Side chains at the interface of a minibinder and a SIS domain

The surface this binder covers, on a SIS domain-containing protein from Holdemanella, is built from helices rich in hydrophobic side chains, together with neighbouring strands and loops.

The target sequence is: MTIRNINVEQLNVILSLIQNAKHVLVCAVGNTIPVVLDCMFKFNEIGISTFTSTIWENQASYALGLDSNDVVIAISNSGESSQVLAVFREMKKRHVHTIGITNTLEDSQDQISQCEELYASLKV

The binder is a helical miniprotein of 86 residues, and its starting sequence is: SAKEKLKEQIDEKFDVFDEAVKAQPEAFDLLEILFRSKIDMLMQGFFEEERENGGEMSEEELEEFYEELQEHIEERFAEGKEIKNA

This is the structural model for those sequences.
């Protein structure tokens, strides 16, 4: 078993979640905000209804209206932003699908993981 | 080195990307967006670290390395598009 095979299988789950989502929120704080703005524009260009904002409170407020038909993608270099983690914890409690894209390899129940190691909120 | 580590990380992401495109070619546009976002984050982290902490590279060397990486990244995405169309 190679890590590449594991990553592709997990990625297929991520792709399905995003493609079937009614709404997508992309979250970031600080200097990662330009990445989520670009992501939002590109997602909307291919027909994926996506929201973000340069203002954290608008991101958080939008997240509170989401449900199990929706997806939150958090993009963070460290994966340890307290603001982003708080949103992730709330989304998991509400059974909103959560996807993390980070630069860190560390993984914990309270932290955002990398895309290929992304913890999807699918319950088996 | 830090440069070699970044190049390796980028190539590892493209290896996964290529396999994902082979597995689901119709998802190419979504895959490109996701992987481009990941690669942009890797590059952002590297170049911020090098500029803030006074790494071994000059501004000119950083600019040259950035251009080298961007050219490589676009070549790899173009290769993935060929896989999609195969």
């Amino acid at each position: 078993m190679t890590i590449r095979n594991i990553n592709v299988e997990q990625l297929n789950v991520i792709l399905s979640l995003i493609q079937n989502a009614k709404h997508v929120l992309v979250c970031a704080v600080g200097n990662t905000i330009p990445v989520v703005l670009d992501c939002m524009f590109k997602f909307n260009e291919i027909g994926i209804s996506t929201f973000t904002s340069t203002i954290w409170e608008n991101q958080a407020s939008y997240a509170l209206g989401l449900d199990s038909n929706d997806v939150v993608i958090a993009i963070s270099n460290s994966g340890e932003s307290s603001q982003v983690l708080a949103v992730f914890r709330e989304m998991k409690k509400r059974h909103v699908h959560t996807i993390g894209i980070t630069n860190t390899l560390e993984d914990s129940q309270d932290q955002i993981s990398q895309c290929e190691e992304l913890y999807a909120s699918l319950k088996v | 080195s830090a440069k070699e580590k970044l190049k390796e990380q980028i190539d590892e992401k493209f290896d996964v990307f290529d396999e994902a495109v082979k597995a689901q070619p119709e998802a190419f546009d979504l895959l490109e967006i996701l992987f481009r976002s990941k690669i942009d984050m890797l590059m952002q982290g590297f170049f911020e670290e090098e500029r803030e902490n006074g790494g071994e590279m000059s501004e000119e060397e950083l600019e040259e390395f950035y251009e080298e990486l961007q050219e490589h990244i676009e070549e790899r995405f173009a290769e993935g598009k060929e896989i999609k169309n195969a």

All structures and effects described here come from computational prediction, and no binding has been measured. Each mutant is made from the best design so far, the incumbent, and compared with it. Its mutations are carried forward only if it becomes the new incumbent.

We begin in the binder's second helix, with alanine in place of Met41 and histidine in place of Gln44. Met41 lies against target Ile75, Ser76 and Ile101 through Asn103, while Gln44 hydrogen bonds to the backbone of target Asn31. This mutant is expected to be a far weaker binder. No reliable bound arrangement emerges, and this pair alone cannot tell us which mutation is responsible.

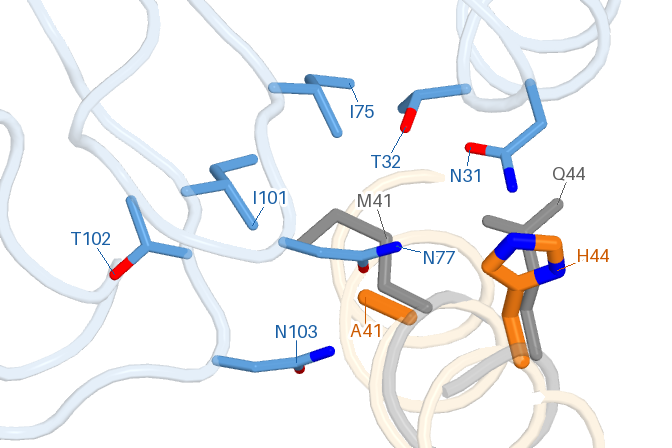
Alanine in place of Met41 and histidine in place of Gln44, laid onto the incumbent's pose, with old side chains gray, new ones orange and target residues, including Asn31, Ile75 and Asn103, blue. The close-ups each come from a single predicted structure, whose polar contacts are dashed; the text goes by what most predictions agree on, which may be fewer bonds.

Next come isoleucine in place of Leu34, which touches target Ile18, and valine in place of Glu48, which hydrogen bonds to target Asn31. A weaker binder is expected, and its placement is uncertain. Both new residues branch at the beta carbon, which may strain the helix, and valine cannot make the side-chain hydrogen bond.

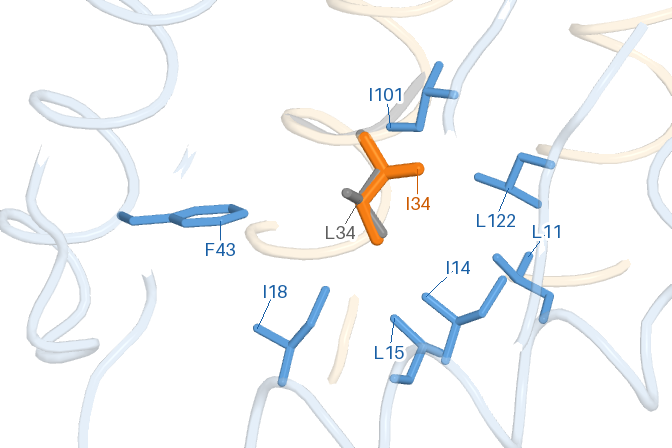
Isoleucine in place of Leu34, with target Ile14, Ile18 and Phe43.

Consider tyrosine in place of Leu31, which rests on target Leu11 and Leu15. The result is expected to be a weaker binder. Tyrosine hydrogen bonds to target Asn12 but gives up the packing on both leucines. An exposed hydrogen bond competes with water, so it probably repays little of the lost hydrophobic contact.

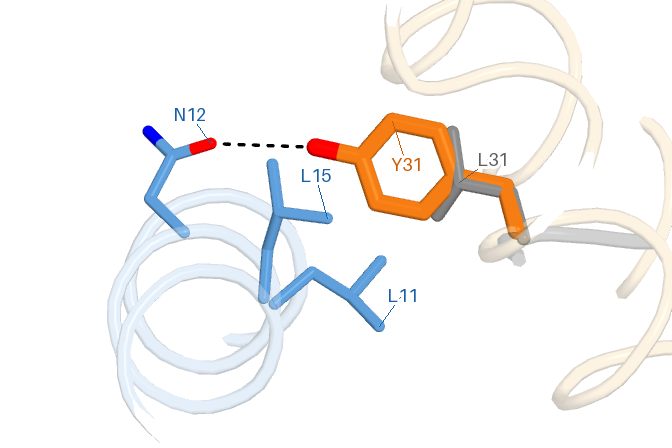
Tyrosine in place of Leu31, beside target Leu11, Asn12 and Leu15.

Another mutant has aspartate in place of Glu19, a first-helix residue touching target Arg4, and tryptophan in place of Ile33, which meets target Lys42, Phe43 and Ile46. It is expected to be a weaker binder. Asp19 keeps no steady contact, and Trp33 reaches target Cys39, Phe43, Ile75 and Ile101. The bulky ring may fit poorly, although the lost Arg4 contact could also matter.

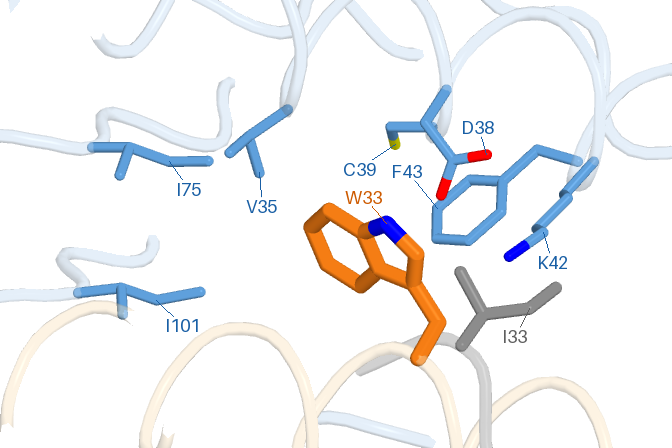
Tryptophan in place of Ile33, among target Cys39, Lys42, Phe43 and Ile75.

Now take serine in place of Ala27, a loop residue that grazes target Leu15 and Gln19. We expect a far weaker binder, and the model cannot place it with confidence. A hydroxyl might be costly so near a leucine, or might disturb the loop, but such light contacts do not explain the size of the effect.

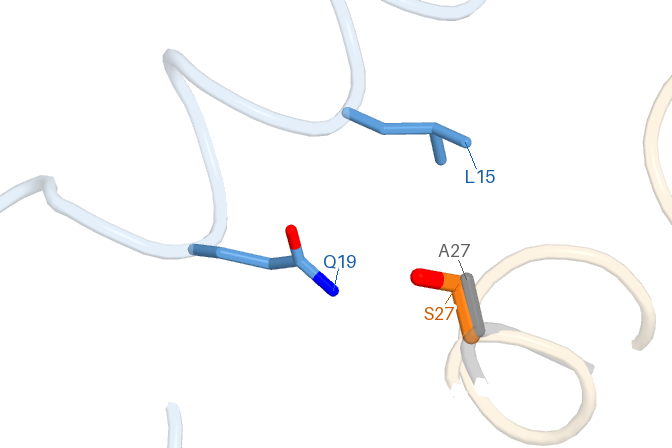
Serine in place of Ala27, laid onto the incumbent's pose near target Leu15 and Gln19.

In the same loop we put methionine in place of Gln24, which brushes target Asn12, Leu15 and Gln19. This is expected to be an about equally strong binder. Methionine settles against Asn12 and Leu15, but extra packing here apparently adds little.

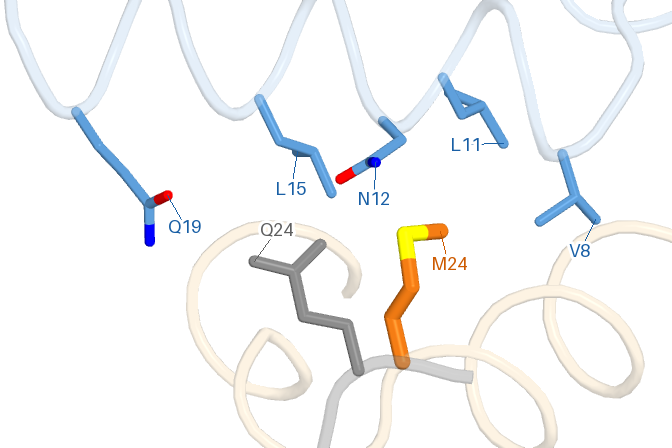
Methionine in place of Gln24, with target Asn12, Leu15 and Gln19.

Histidine in place of that lightly engaged Gln24 is then paired with glutamate in place of Ala78, a third-helix residue with no steady target contact. The pair is expected to make a weaker binder. His24 hydrogen bonds to target Asn12 and touches Leu15, while Glu78 finds no partner. Binder Leu30 and Phe35 lose target Ile48 and Leu11 respectively, which may outweigh the gains, though neither mutation is tested alone.

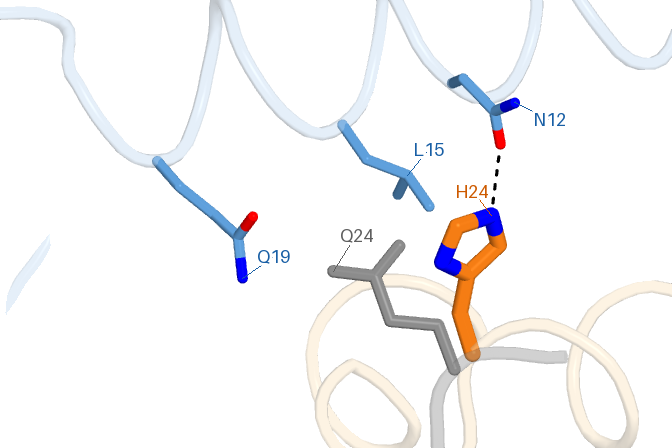
Histidine in place of Gln24, with target Asn12, Leu15 and Gln19.

What about valine in place of Arg36, whose positive charge sits near that of target Lys42? The mutant is expected to be a weaker binder. Valine removes the like-charge pairing but hardly reaches Lys42. Its short, branched side chain, which suits helices poorly, may cost more than the relief is worth.

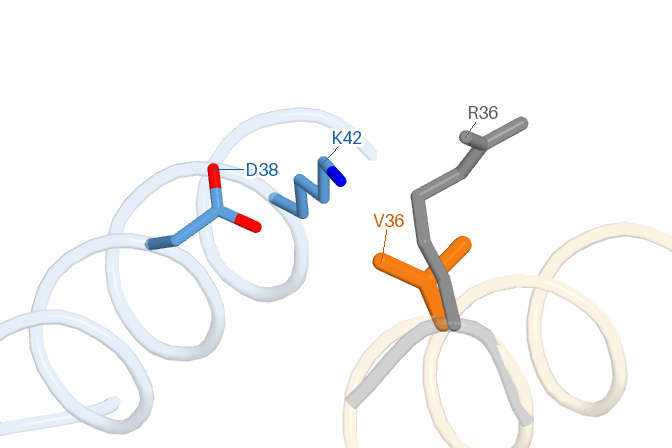
Valine in place of Arg36, near target Asp38 and Lys42.

Two acids now change length, with glutamate in place of Asp15, which skims target Arg4, and aspartate in place of Glu48, the hydrogen-bond partner of target Asn31. A binder of similar strength is expected. Glu15 has no steady contact and Asp48 only grazes Asn31, suggesting that this hydrogen bond is dispensable.

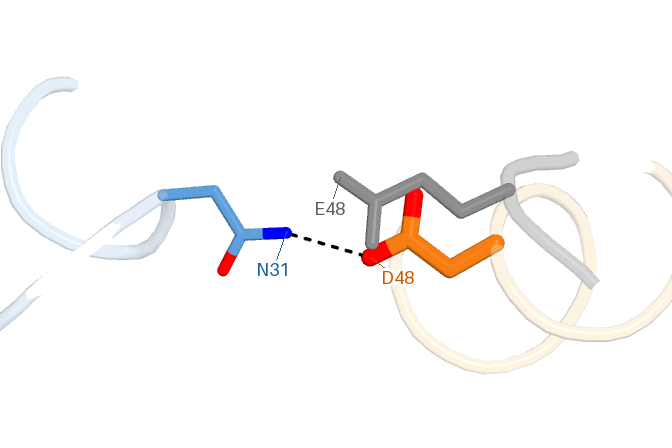
Aspartate in place of Glu48, beside target Asn31.

With alanine in place of Asp29, which leans on target Ile46, the mutant is expected to be a comparable binder. Alanine keeps that contact, so the carboxylate seems unnecessary.

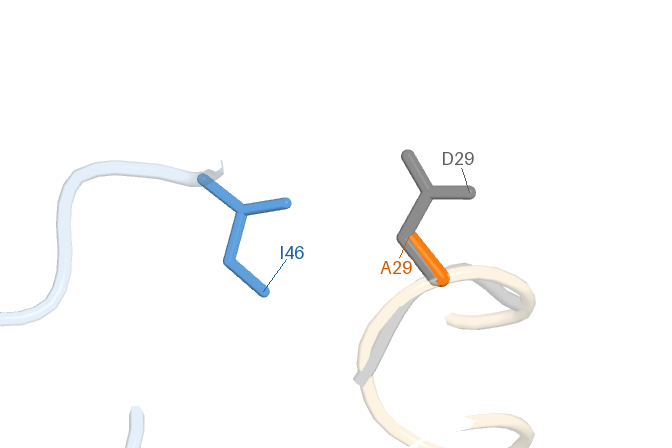
Alanine in place of Asp29, beside target Ile46.

Next is threonine in place of Ile33, the residue against target Lys42, Phe43 and Ile46. It is expected to be a far weaker binder, with no dependable pose. Threonine retains the branching but adds a hydroxyl, which would probably lose its water on this largely nonpolar patch without gaining a partner.

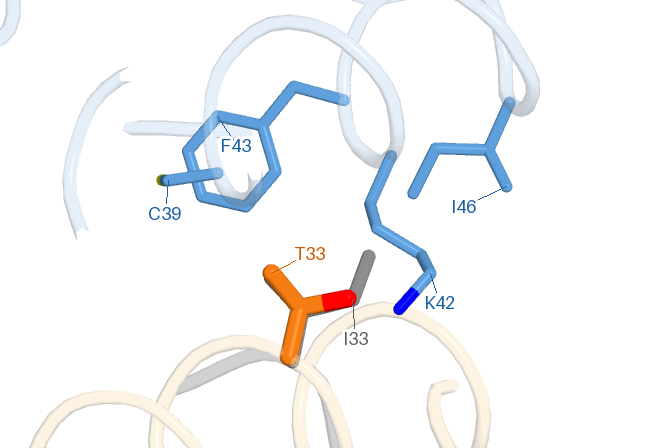
Threonine in place of Ile33, with target Lys42, Phe43 and Ile46.

Serine in place of Asp29 alters the neighbour of target Ile46. Expected binding is essentially unchanged. Serine touches Ile46 as aspartate and alanine do, so the contact likely needs only atoms near the backbone.

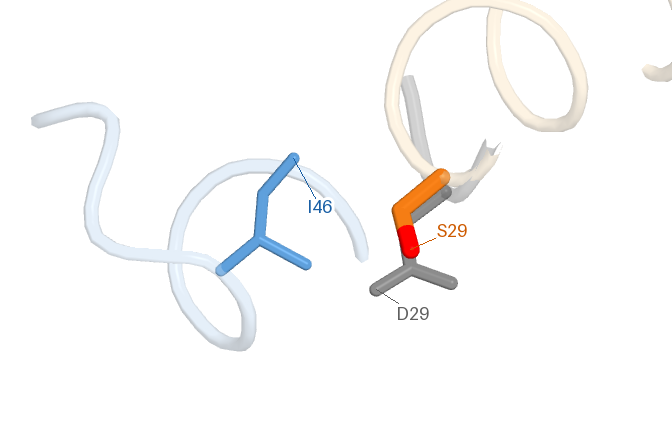
Serine in place of Asp29, beside target Ile46.

Now consider threonine in place of Lys38, which lies along target Ile101 and hydrogen bonds to the backbone of target Thr102. This mutant is expected to be a far stronger binder and becomes the incumbent. Threonine keeps the Ile101 contact without that hydrogen bond, and binder Leu42 now meets target Asn103. A compact, uncharged residue may let the helix seat better and avoid the cost of partly burying a charge.

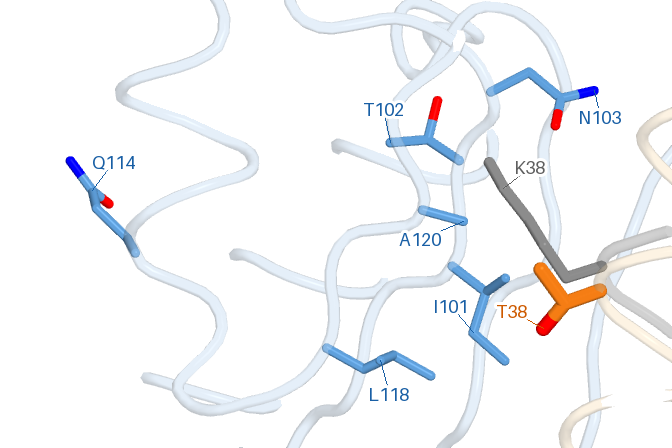
Threonine in place of Lys38, with target Ile101, Thr102 and Asn103.

On this background we try alanine in place of Met41 by itself. Here the methionine touches target Thr32, Ile75 through Asn77, and Ile101 through Asn103. A stronger binder is expected, so Ala41 joins Thr38 in the incumbent. Alanine rests only on target Val35, which suggests that methionine's broad contact involves some crowding. The earlier double mutant may have suffered from His44, but it also carried Lys38, so the comparison is not clean.

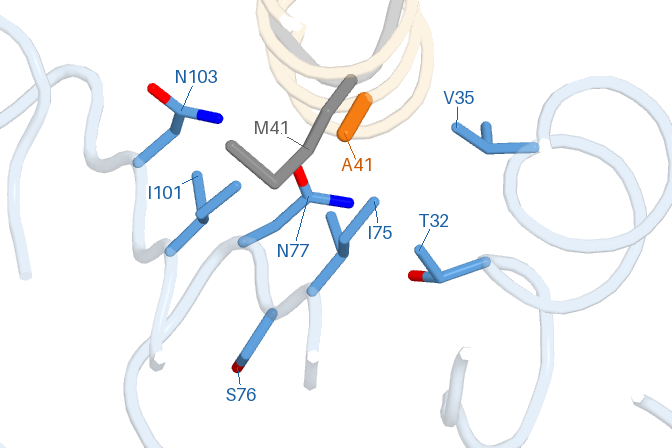
Alanine in place of Met41, among target Val35, Ile75, Ile101 and Asn103.

Take glycine in place of Leu30, which sits among target Leu15, Ile18, Gln19, Phe43 and Ile48. The mutant is expected to be a far weaker binder. Glycine makes only glancing contacts, and binder Leu31 loses target Leu11. The mutation probably empties a hydrophobic pocket and loosens the helix too.

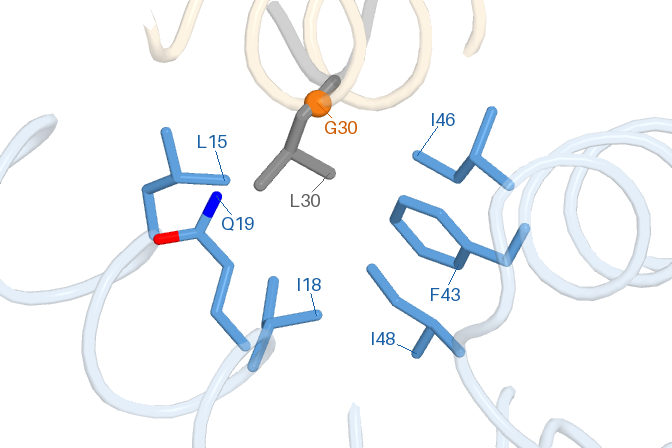
Glycine in place of Leu30, with target Leu15, Ile18, Phe43 and Ile48.

One position along, we put glycine in place of Leu31, the partner of target Leu11 and Leu15. We expect a weaker binder. Glycine scarcely reaches Leu15, and the pose shifts, bringing binder Val16 and Ala20 onto target Val8 and Leu11. These contacts apparently cannot replace the leucine's packing.

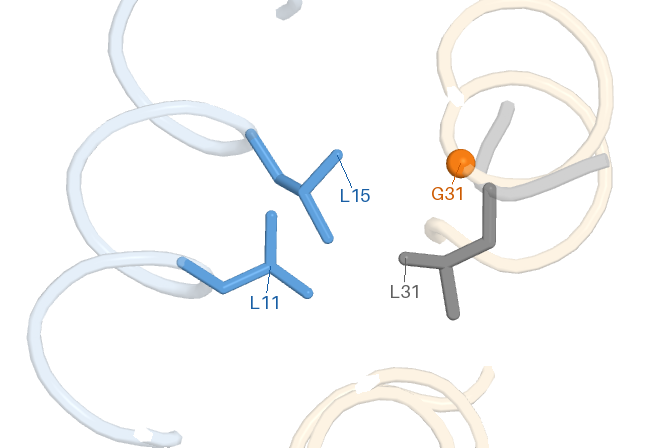
Glycine in place of Leu31, beside target Leu11 and Leu15.

The next mutant combines valine in place of Ile33, still against target Lys42, Phe43 and Ile46, with threonine in place of Ser37, which brushes target Val35, Cys39 and Ile75. It is expected to be a stronger binder, and both mutations enter the incumbent. Val33 retains Lys42 and Phe43, Thr37 packs against Cys39, and binder Arg36 no longer holds its charge close to target Lys42. Removing a carbon at one position and adding one a turn later may even out the fit, but the credit belongs to the pair.

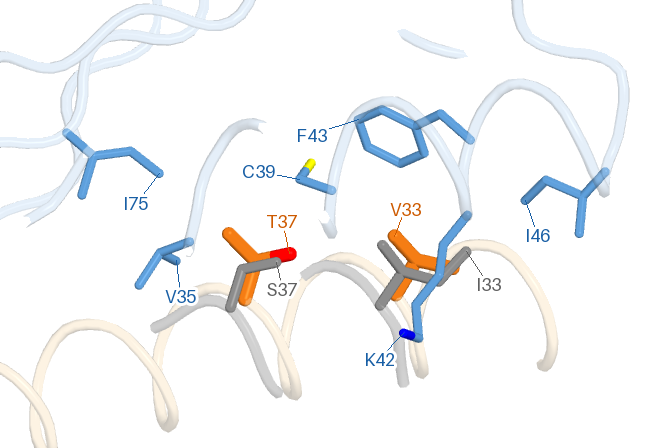
Valine in place of Ile33 and threonine in place of Ser37, with target Cys39, Lys42 and Phe43.

With lysine in place of Arg36, which now rests against target Lys42, a binder of about the same strength is expected. The new lysine makes no steady contact. Given the earlier valine result, a long, helix-friendly or positive side chain may matter more here than the contact itself.

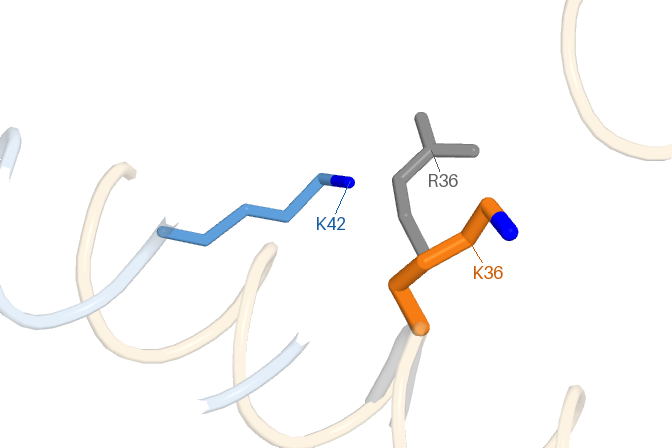
Lysine in place of Arg36, near target Lys42.

Consider alanine in place of Leu31, which still spans target Leu11 and Leu15. This is expected to be a far weaker binder. Alanine holds only Leu15, binder Phe35 loses target Leu11, and the pose shifts so that the first helix meets target Asn7 and Val8. As with tyrosine and glycine, the likely problem is a failure to cover both leucines.

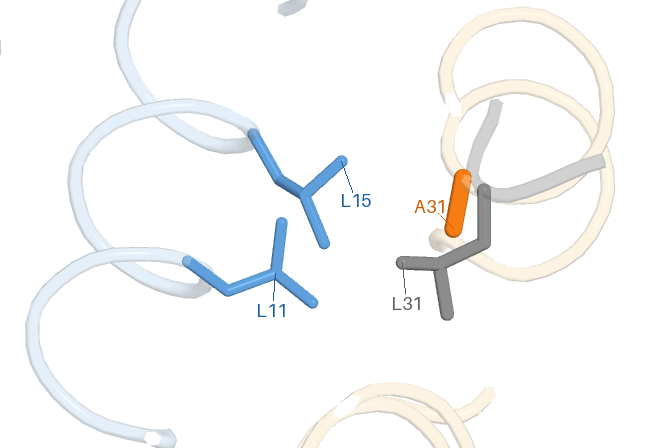
Alanine in place of Leu31, beside target Leu11 and Leu15.

The best design overall carries Val33, Thr37, Thr38 and Ala41. It is expected to be a far stronger binder than the starting design, and its interface is predicted with confidence.

Its sequence is: SAKEKLKEQIDEKFDVFDEAVKAQPEAFDLLEVLFRTTIDALMQGFFEEERENGGEMSEEELEEFYEELQEHIEERFAEGKEIKNA

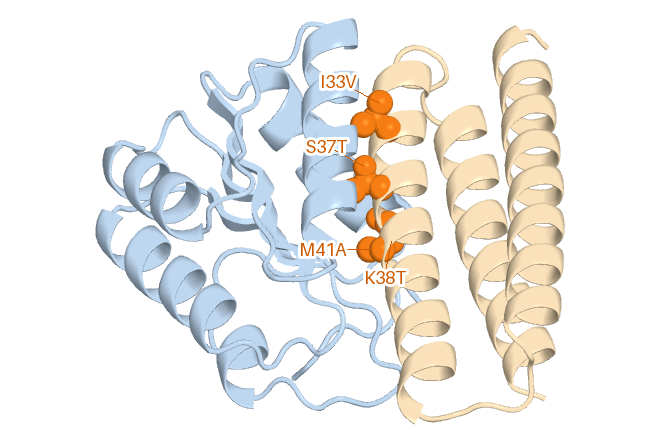
The whole final complex, with the target pale blue, the binder pale orange and the side chains that differ from the start as orange spheres.

For this target, the predictions favor a helix anchored by two leucines, binder Leu30 among target Leu15, Ile18, Phe43 and Ile48, and binder Leu31 across target Leu11 and Leu15. Further along they favor compact side chains: nonpolar Val33 against target Phe43 together with Thr37 against target Cys39, threonine over lysine at binder position 38, which ends up against target Leu122, and, with Thr38 present, alanine at 41. Binder Gln44 supplies hydrogen bonds to target Thr32 and Asn77, although its contribution is never isolated.

Binder position 29 accepts aspartate, alanine or serine, position 48 appears to accept either acid, and position 36 takes arginine or lysine. The predictions argue against shrinking either anchoring leucine, against valine at 36, and against hydroxyl-bearing residues at binder positions 27, 31 and 33.